# An antibody against a Microviridae nonstructural protein

The surface this antibody covers, on a nonstructural protein from Microviridae sp., combines a helix bearing acidic and aromatic side chains with a strand where small, aliphatic and basic residues mix. A short helix and loop follow that strand.

Target sequence: MEKINVYTVQDLKAQQWLEPMCMTEFQVDEWLFSAVNDLKTDWNKYSSDFVLFEMGSFDPISGELLLTTKKALRSLSSYKKQEA

Starting antibody Fv: VH: EVKLHQSGAELVNPGASVKISCKAPGYMINNPFFEWVKQRPGHGLEWIGEINTVLQLINYNEKFKDKATFTADTSSNTAYMQLSSLTSDDSAVYYCAKNLPRYWGQGTTVTVSS VL: DIELTQSPSSMYASLGERVTITCKASQDILDMINWFQQKPGKSPKTLIYHADELADGVPSRFSGSGSGQDYSLIISSLEFEDMGIYYCLQLFMVPFTFGGGTKLELK

The two are predicted to dock like this:
């Protein structure tokens, strides 16, 4: 079973956080690739204003949620296709 | 110790192209990004770009957009960088690395003859 | 592009001395900075990731600190094997950029 992490996204301009989500690393990459390249979203237009953070882990067998200090992982701009 | 394996040194003529490979072990626990880095004496280290081999997502440094082309073979867990229209300024050691790099390749020396 | 100003560009230090190398970013990079050591003829070796997390197998005399725009690599007690060139790298925003390097030599 793949490790499940707890992720959030910070809006750097608004200084606000998205509701946390439990995802694998693969799921979060696919989600952000799809979301950032959706031309209808602010994440597409302003991708450099948003940052992916990891804030914990979730064990789907025990149901245990462990929170950690938030760590910035990647600007959402890095998921944007350069020729989109 | 897990290491990335790069293809061997290249001696090439000006105007030619070269393709460098970087193979990772099949069991990488890090995300699928491969980073490419250039090092020339006196110029430090420069990030060329990265490729996400699962998504086929590519980020080039604008400085290298017309010089470097990234591809990957997911089945062999191998990333490639092709350098085109080589000049003496392209003579350098080229490294691949895994994202947030914990792991580096051994480097590939490219020498462009005059 | 985000500039990393690394200081000093070179230094001499004695065995057992505390060494501090600094890296200043042109904007807040949210601790998205790594530190590397490179010995002559060798690949870079990651020492610190995410500003202060010691990489596996790296001696505990190495540490990282800082936040915002100002970051440091610290060697608490210099050893002979620590000679080489040290680099910082920001991973906040593409294009990723390196500091200019710090050459560390024994006095």
């Amino acid at each position: 079973m793949e490790k499940i992490n707890v992720y959030t996204v910070q809006d750097l301009k608004a200084q606000q956080w998205l509701e946390p989500m439990c995802m694998t690393e693969f799921q979060v990459d696919e989600w952000l690739f799809s979301a950032v390249n959706d031309l209808k979203t602010d994440w597409n237009k302003y991708s450099s204003d948003f940052v992916l953070f990891e804030m914990g882990s979730f064990d789907p067998i025990s149901g245990e949620l462990l929170l950690t200090t938030k760590k910035a992982l990647r600007s959402l701009s890095s998921y944007k296709k350069q020729e989109a | 110790e897990v290491k990335l394996h790069q293809s061997g040194a290249e001696l090439v003529n000006p105007g030619a192209s070269v393709k460098i490979s970087c193979k990772a072990p099949g069991y990488m626990i890090n995300n699928p990004f491969f980073e490419w880095v250039k090092q020339r004496p006196g110029h430090g280290l420069e990030w060329i770009g990265e490729i996400n081999t699962v998504l086929q997502l590519i980020n080039y440094n604008e400085k290298f957009k017309d010089k470097a082309t990234f591809t990957a073979d997911t089945s062999s867990n191998t990333a490639y960088m092709q350098l085109s229209s080589l000049t003496s300024d392209d003579s350098a050691v080229y490294y691949c690395a895994k994202n947030l790099p914990r792991y580096w390749g051994q480097g590939t020396t490219v020498t462009v003859s005059s | 592009d985000i500039e990393l100003t690394q200081s000093p560009s070179s230094m001499y230090a004695s065995l057992g001395e505390r060494v501090t190398i600094t890296c200043k970013a042109s904007q807040d990079i949210l601790d998205m900075i790594n530190w590397f050591q490179q010995k002559p003829g060798k690949s870079p070796k990651t020492l610190i990731y995410h500003a202060d997390e010691l990489a596996d197998g790296v001696p505990s005399r190495f540490s990282g600190s800082g936040s915002g725009q100002d970051y440091s690599l610290i060697i608490s007690s210099l050893e002979f094997e620590d000679m080489g060139i040290y680099y910082c790298l920001q991973l906040f925003m593409v294009p990723f950029t390196f500091g200019g390097g710090t050459k560390l030599e024994l006095k």

All structures and binding outcomes here are computed, and none has been measured. The prefixes H: and L: mark the antibody's heavy and light chains, and unprefixed residues are the target's. Numbering is sequential along each chain. Every candidate is built from, and compared with, the best design so far.

## H:Phe33 to Trp, L:Phe92 to Leu

H:Phe33 lies against Arg74, and L:Phe92 against Leu12. Predicted affinity goes up, and both changes are kept.

The larger tryptophan reaches Tyr79 as well as Arg74. The leucine meets Val51 and makes a backbone hydrogen bond with Ser75, while H:Glu35 gains a salt bridge to Arg74. Either change could explain the gain.

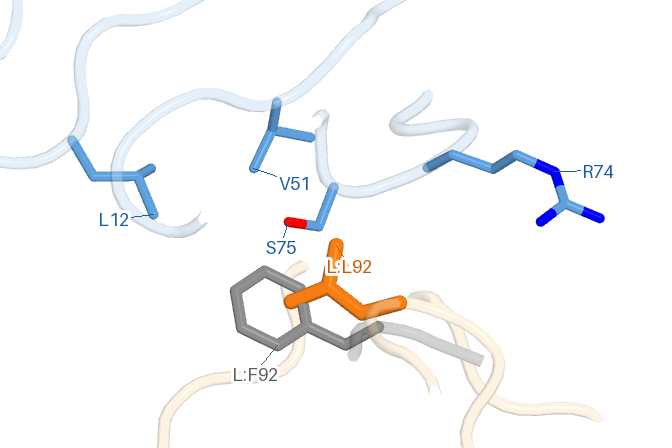
L:Phe92 to Leu near Leu12, Val51, Arg74 and Ser75, with the old side chain gray, the new one orange and the target blue. These views use one predicted model apiece and draw its polar contacts as dashes; the discussion ignores those that don't recur across predictions.

## H:Glu50 to Tyr, H:Leu55 to Arg, H:Asn59 to Gly

In CDR-H2, H:Glu50 pairs with Arg74, H:Leu55 nestles among Asp29, Glu30, Phe33 and Tyr79, and H:Asn59 hydrogen-bonds to the Ser78 backbone. By the model's reckoning, this candidate is a far weaker binder.

No reliable pose emerges, so its contacts are unknown. Giving up a charge pair, a hydrophobic anchor and a hydrogen bond together is probably too costly.

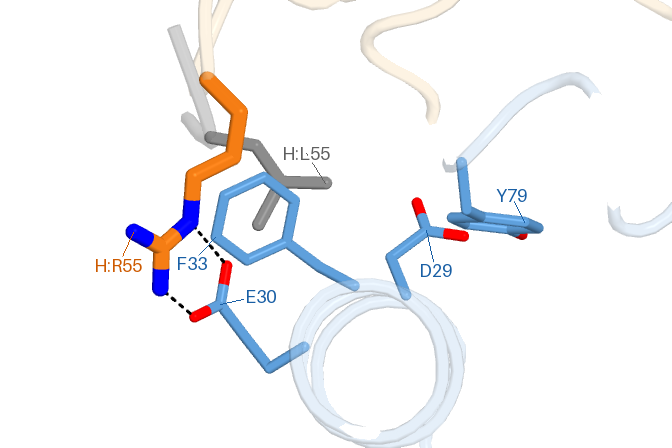
H:Leu55 to Arg, with Asp29, Glu30, Phe33 and Tyr79.

## H:Asn31 to Tyr, L:Leu91 to Phe, L:Leu92 to Glu

H:Asn31 grazes Glu25 and L:Leu91 grazes Leu73, while L:Leu92 engages Val51 and Ser75. With these changes, the predicted hold on the target loosens.

The tyrosine adds hydrogen bonds to Glu25 and Arg74, but the phenylalanine remains peripheral. The glutamate loses the Ser75 bond and most contact with Val51, and the H:Glu35 salt bridge disappears. A charge may be poorly suited to lying beside nonpolar Val51.

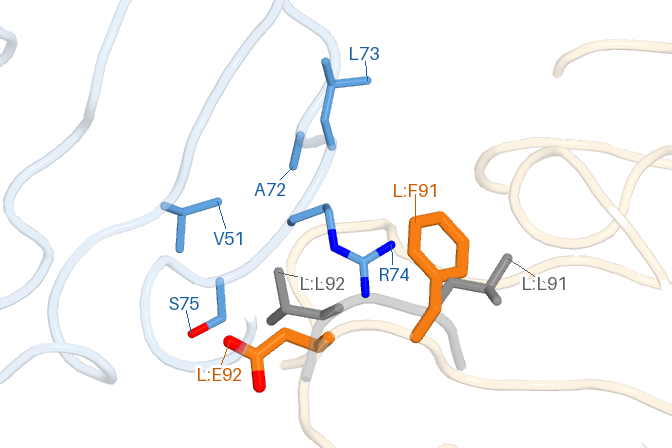
L:Leu92 to Glu and L:Leu91 to Phe, with Val51, Ala72, Leu73, Arg74 and Ser75.

## L:Leu92 to His, L:Val94 to His

L:Leu92 holds Val51 and Ser75, and L:Val94 only brushes Ser78. The modelled complex binds far less tightly.

L:His94 settles against Ser78, but L:His92 loses Val51 and the backbone bond. Packing on Glu30, Val51 and Ala72 fades elsewhere, and H:Arg102 approaches the likewise positive Lys71. The damage seems to spread across the interface.

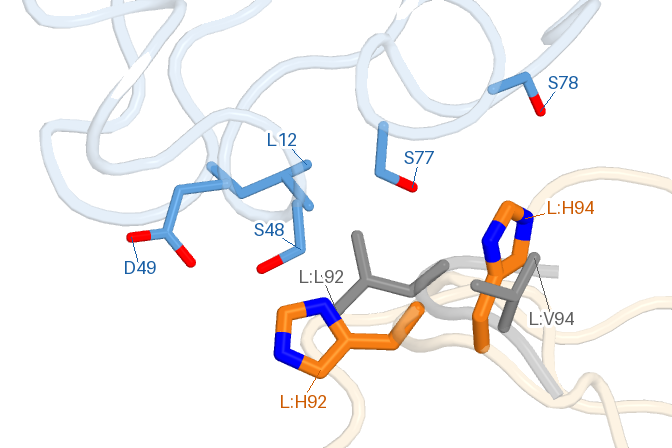
L:Leu92 to His and L:Val94 to His near Leu12, Ser48, Asp49, Ser77 and Ser78, with the old binder overlaid on the new pose.

## L:Leu30 to Met, L:Glu53 to Trp, L:Met93 to Leu

L:Leu30 rests on Val51, L:Glu53 forms a salt bridge with Lys71, and L:Met93 contacts Ser48 and Ser75. Introducing these changes sharply decreases predicted affinity.

L:Met30 trades Val51 for Leu12, and L:Leu93 retains only Ser48. The tryptophan lies along Lys71 but cannot balance its charge. Losing both the salt bridge and the Val51 contact is a plausible cause.

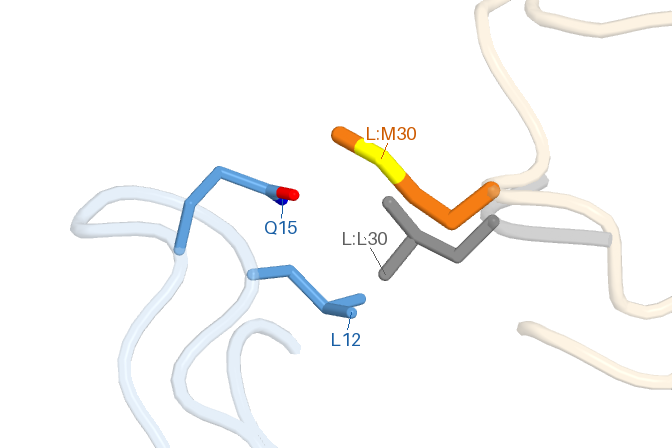
L:Leu30 to Met near Leu12 and Gln15, with the old binder overlaid on the new pose.

## L:Glu53 to Leu, L:Leu92 to Ile

L:Glu53 is the partner of Lys71, and L:Leu92 of Val51 and Ser75. Predicted affinity goes down.

L:Leu53 hardly reaches the lysine. The isoleucine preserves the Ser75 bond but leans on Arg74 instead of Val51, and H:Glu35 loses its salt bridge. Fewer charge pairs on this basic strand probably contribute.

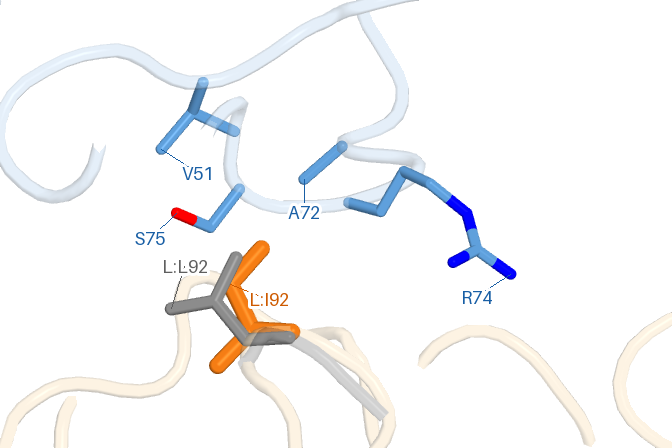
L:Leu92 to Ile, with Val51, Ala72, Arg74 and Ser75.

## H:Pro32 to Val, H:Val54 to Asn

H:Pro32 skims Asp29, and H:Val54 sits on Phe26. The model rates this candidate a stronger binder, so both changes carry forward.

The new residues touch the same partners, leaving the gain unexplained by contacts. Replacing proline might relax CDR-H1, but that is conjecture.

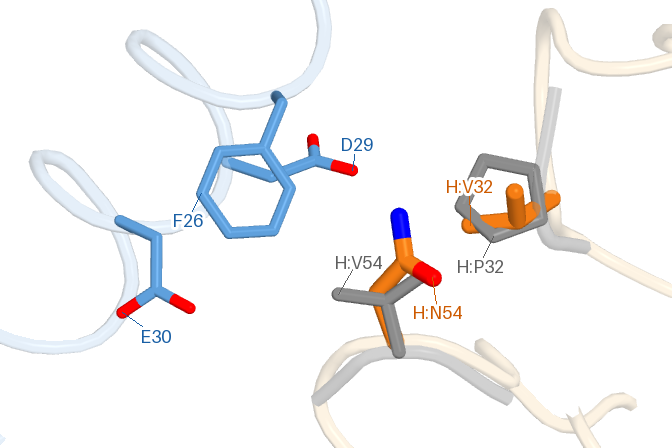
H:Val54 to Asn and H:Pro32 to Val, with Phe26, Asp29 and Glu30.

## H:Asn54 to Leu, H:Leu55 to Val, L:Leu30 to Asn

H:Asn54 covers Phe26, H:Leu55 spans Asp29, Glu30, Phe33 and Tyr79, and L:Leu30 covers Val51. With these changes, the computed grip loosens greatly.

H:Leu54 adds Glu30, but the shorter H:Val55 misses Asp29 and Tyr79. Polar L:Asn30 leaves Val51 for Leu12, and L:His50 loses its hydrogen bond to Ala72. Weakened hydrophobic anchors on both chains are the likely reason.

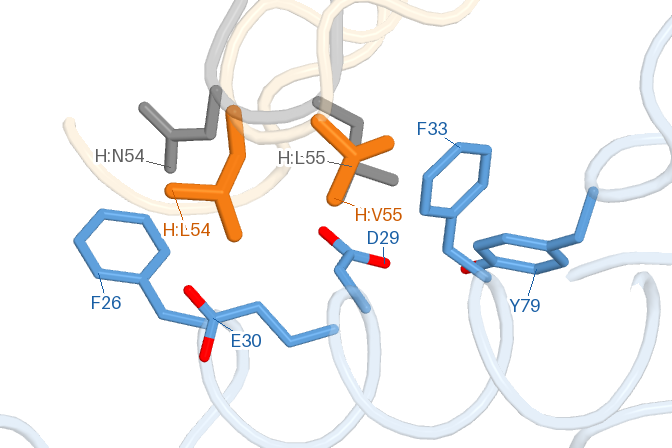
H:Leu55 to Val and H:Asn54 to Leu, with Phe26, Asp29, Glu30, Phe33 and Tyr79.

## H:Asn31 to Asp, H:Ile58 to Leu

H:Asn31 now makes a backbone hydrogen bond with Glu25, while H:Ile58 grazes Gln82. The complex is predicted to bind about as tightly, and neither change is adopted.

The aspartate makes no lasting contact, and the leucine still only grazes Gln82. The Glu25 bond therefore looks dispensable.

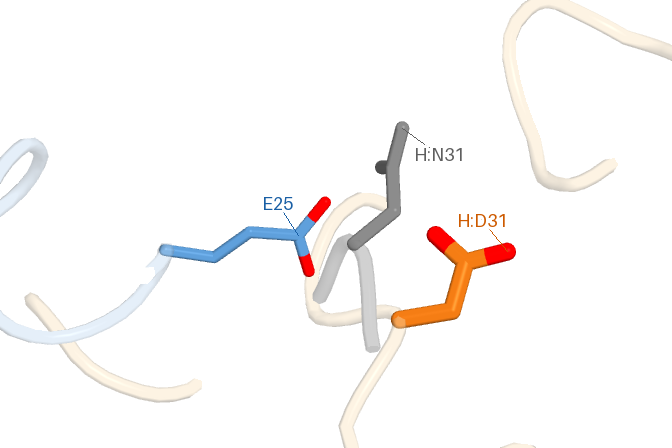
H:Asn31 to Asp, with Glu25.

## H:Leu100 to Tyr, L:Met32 to Val, L:Leu91 to Gly

H:Leu100, in CDR-H3, has no stable contact. L:Met32 lies on Ala72 and Leu73, and L:Leu91 brushes Leu73 and Arg74. Introducing these changes increases predicted affinity, and all three are kept.

The tyrosine just reaches Leu73, the valine retains Ala72, and the glycine stays marginal. The contacts offer no clear explanation, though smaller light-chain residues may let the strand seat more comfortably.

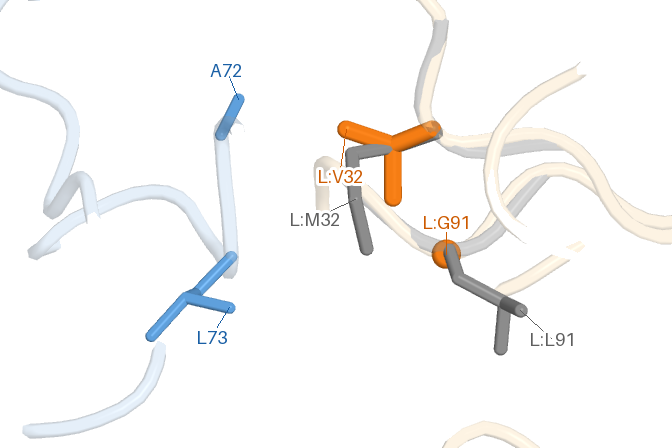
L:Met32 to Val and L:Leu91 to Gly, with Ala72 and Leu73.

## H:Asn31 to Tyr, H:Glu50 to Leu

H:Asn31 bonds to Glu25, and H:Glu50 pairs with Arg74. Predicted affinity falls.

Neither replacement keeps a steady contact. H:Trp33 also loses Arg74, and H:Asn52 its hydrogen bond to Asp29. Since losing the Glu25 bond was tolerated before, the missing salt bridge is the likelier cause.

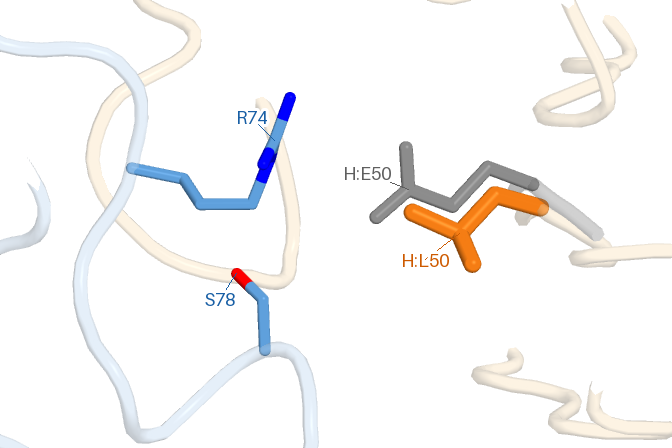
H:Glu50 to Leu, with Arg74 and Ser78.

## H:Asn54 to Asp, L:Val94 to His

H:Asn54 rests on Phe26, and L:Val94 brushes Ser78. By the model's estimate, this binder is about as good as the best design so far, which stays.

The aspartate retains Phe26, and the histidine hydrogen-bonds to Ser78 without evident benefit. Tolerance of L:His94 here suggests that L:His92 drove the earlier double-histidine loss.

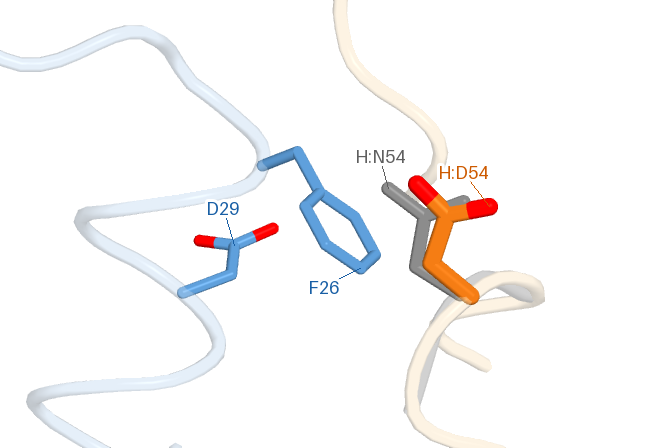
H:Asn54 to Asp, with Phe26 and Asp29.

## H:Tyr100 to Met, L:Val94 to Ala

H:Tyr100 and L:Val94 lightly touch Leu73 and Ser78, respectively. With these changes, the predicted hold is essentially unchanged, and neither is kept.

Both replacements lose steady contact, while H:Trp33 picks up Ser78. Neither original side chain seems to carry much load.

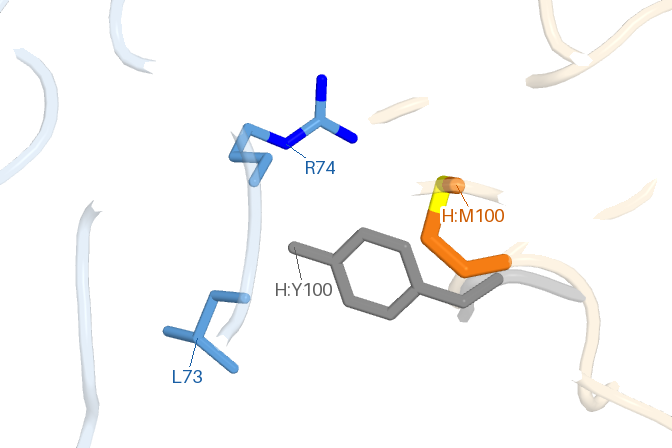
H:Tyr100 to Met, with Leu73 and Arg74.

## H:Trp33 to Phe, L:Met93 to Arg

H:Trp33 spans Arg74 and Tyr79, while L:Met93 skims Ser48, Ser75 and Ser77. The modelled complex binds about as tightly, so the design stays as it is.

Phenylalanine keeps Arg74 but loses Tyr79, and the arginine hydrogen-bonds to the Ser48 backbone. Either ring may suffice, or the two changes may offset each other.

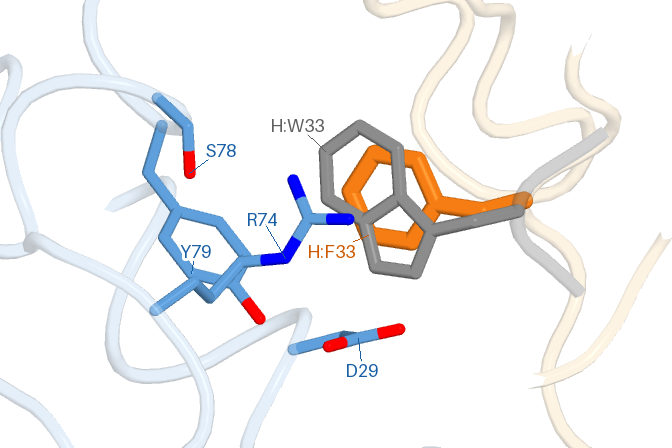
H:Trp33 to Phe, with Asp29, Arg74, Ser78 and Tyr79.

## H:Leu57 to Lys, L:Leu30 to Ile, L:Phe96 to Ile

H:Leu57 contacts Phe33, Tyr79 and Lys81, L:Leu30 contacts Val51 and Ala72, and L:Phe96 grazes Arg74. Introducing these changes leaves predicted affinity about level, and none is retained.

The lysine still lies across both aromatic rings and bonds to the Lys80 backbone, its hydrocarbon stem probably standing in for leucine. L:Ile30 keeps both partners and adds Phe53, while L:Ile96 loses contact.

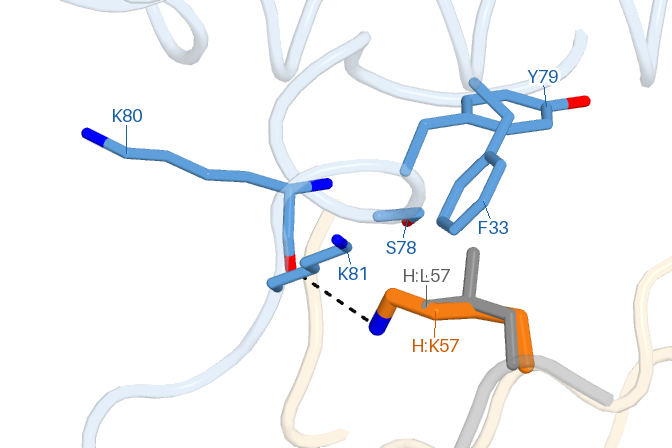
H:Leu57 to Lys, with Phe33, Ser78, Tyr79, Lys80 and Lys81.

## H:Asn52 to Ile, L:Val32 to Leu, L:His50 to Gln

H:Asn52 hydrogen-bonds to Asp29, L:Val32 sits on Ala72, and L:His50 lies against Lys71 while bonding to the Ala72 backbone. Predicted affinity drops.

The glutamine preserves both histidine contacts, the leucine adds Leu73, and L:Asp52 gains a salt bridge to Lys71. However, isoleucine puts a nonpolar group against Asp29, and other residues lose Glu25, Tyr79 and Ala72 contacts. The lost Asp29 bond may matter, as may extra bulk at L:32.

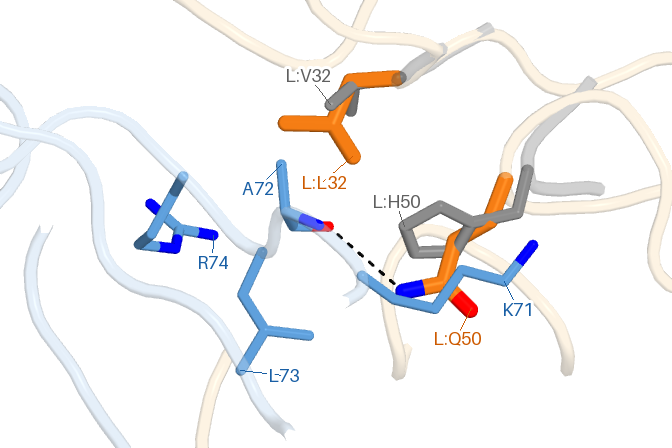
L:His50 to Gln and L:Val32 to Leu, with Lys71, Ala72, Leu73 and Arg74.

## L:Met93 to Leu, L:Val94 to Leu

L:Met93 and L:Val94 make only glancing contact with the serines, including Ser48 and Ser78. The model finds this candidate about as good a binder, and it is not adopted.

The leucines settle on Ser48 and Ser78, but small polar serines presumably offer little hydrophobic reward.

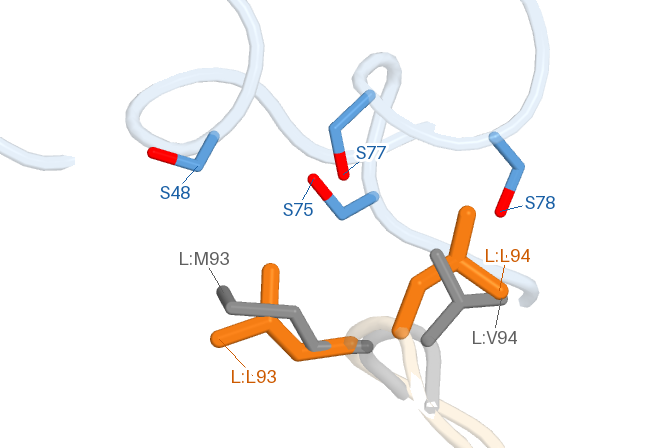
L:Met93 to Leu and L:Val94 to Leu, with Ser48, Ser75, Ser77 and Ser78.

## The best design and what this target wants

The best design carries H:Val32, H:Trp33, H:Asn54, H:Tyr100, L:Val32, L:Gly91 and L:Leu92. It is predicted to bind far better than the starting antibody, with a confidently modelled interface.

Final sequence: VH: EVKLHQSGAELVNPGASVKISCKAPGYMINNVWFEWVKQRPGHGLEWIGEINTNLQLINYNEKFKDKATFTADTSSNTAYMQLSSLTSDDSAVYYCAKNYPRYWGQGTTVTVSS VL: DIELTQSPSSMYASLGERVTITCKASQDILDVINWFQQKPGKSPKTLIYHADELADGVPSRFSGSGSGQDYSLIISSLEFEDMGIYYCLQGLMVPFTFGGGTKLELK

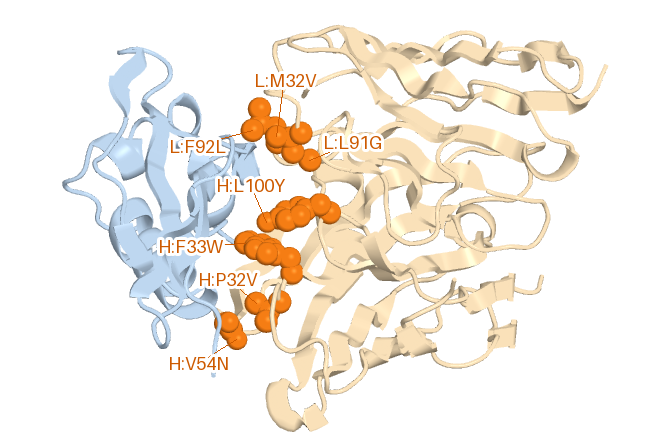
The final complex, with the target pale blue, the binder pale orange and side chains that differ from the start as orange spheres.

Because changes came in groups, individual roles remain inferences. The predictions favor acidic partners for the strand's basic residues: H:Glu50 for Arg74 and L:Glu53 for Lys71. They also favor an aromatic ring at H:33 against Arg74, and hydrogen bonds from H:Asn52 to Asp29, H:Asn59 to Ser78 and L:His50 to Ala72.

For packing, they favor leucine at H:55 and a long side chain at H:57 over Phe33 and Tyr79. Around Val51, they favor leucine or isoleucine at L:30 and leucine at L:92, whose backbone bonds with Ser75. Small residues at L:32 and L:91 appear suitable, while L:93 and L:94 look permissive.

The predictions argue against removing either glutamate, shortening H:55, or placing polar side chains beside Val51. Extra contacts with the peripheral serines bring no evident gain.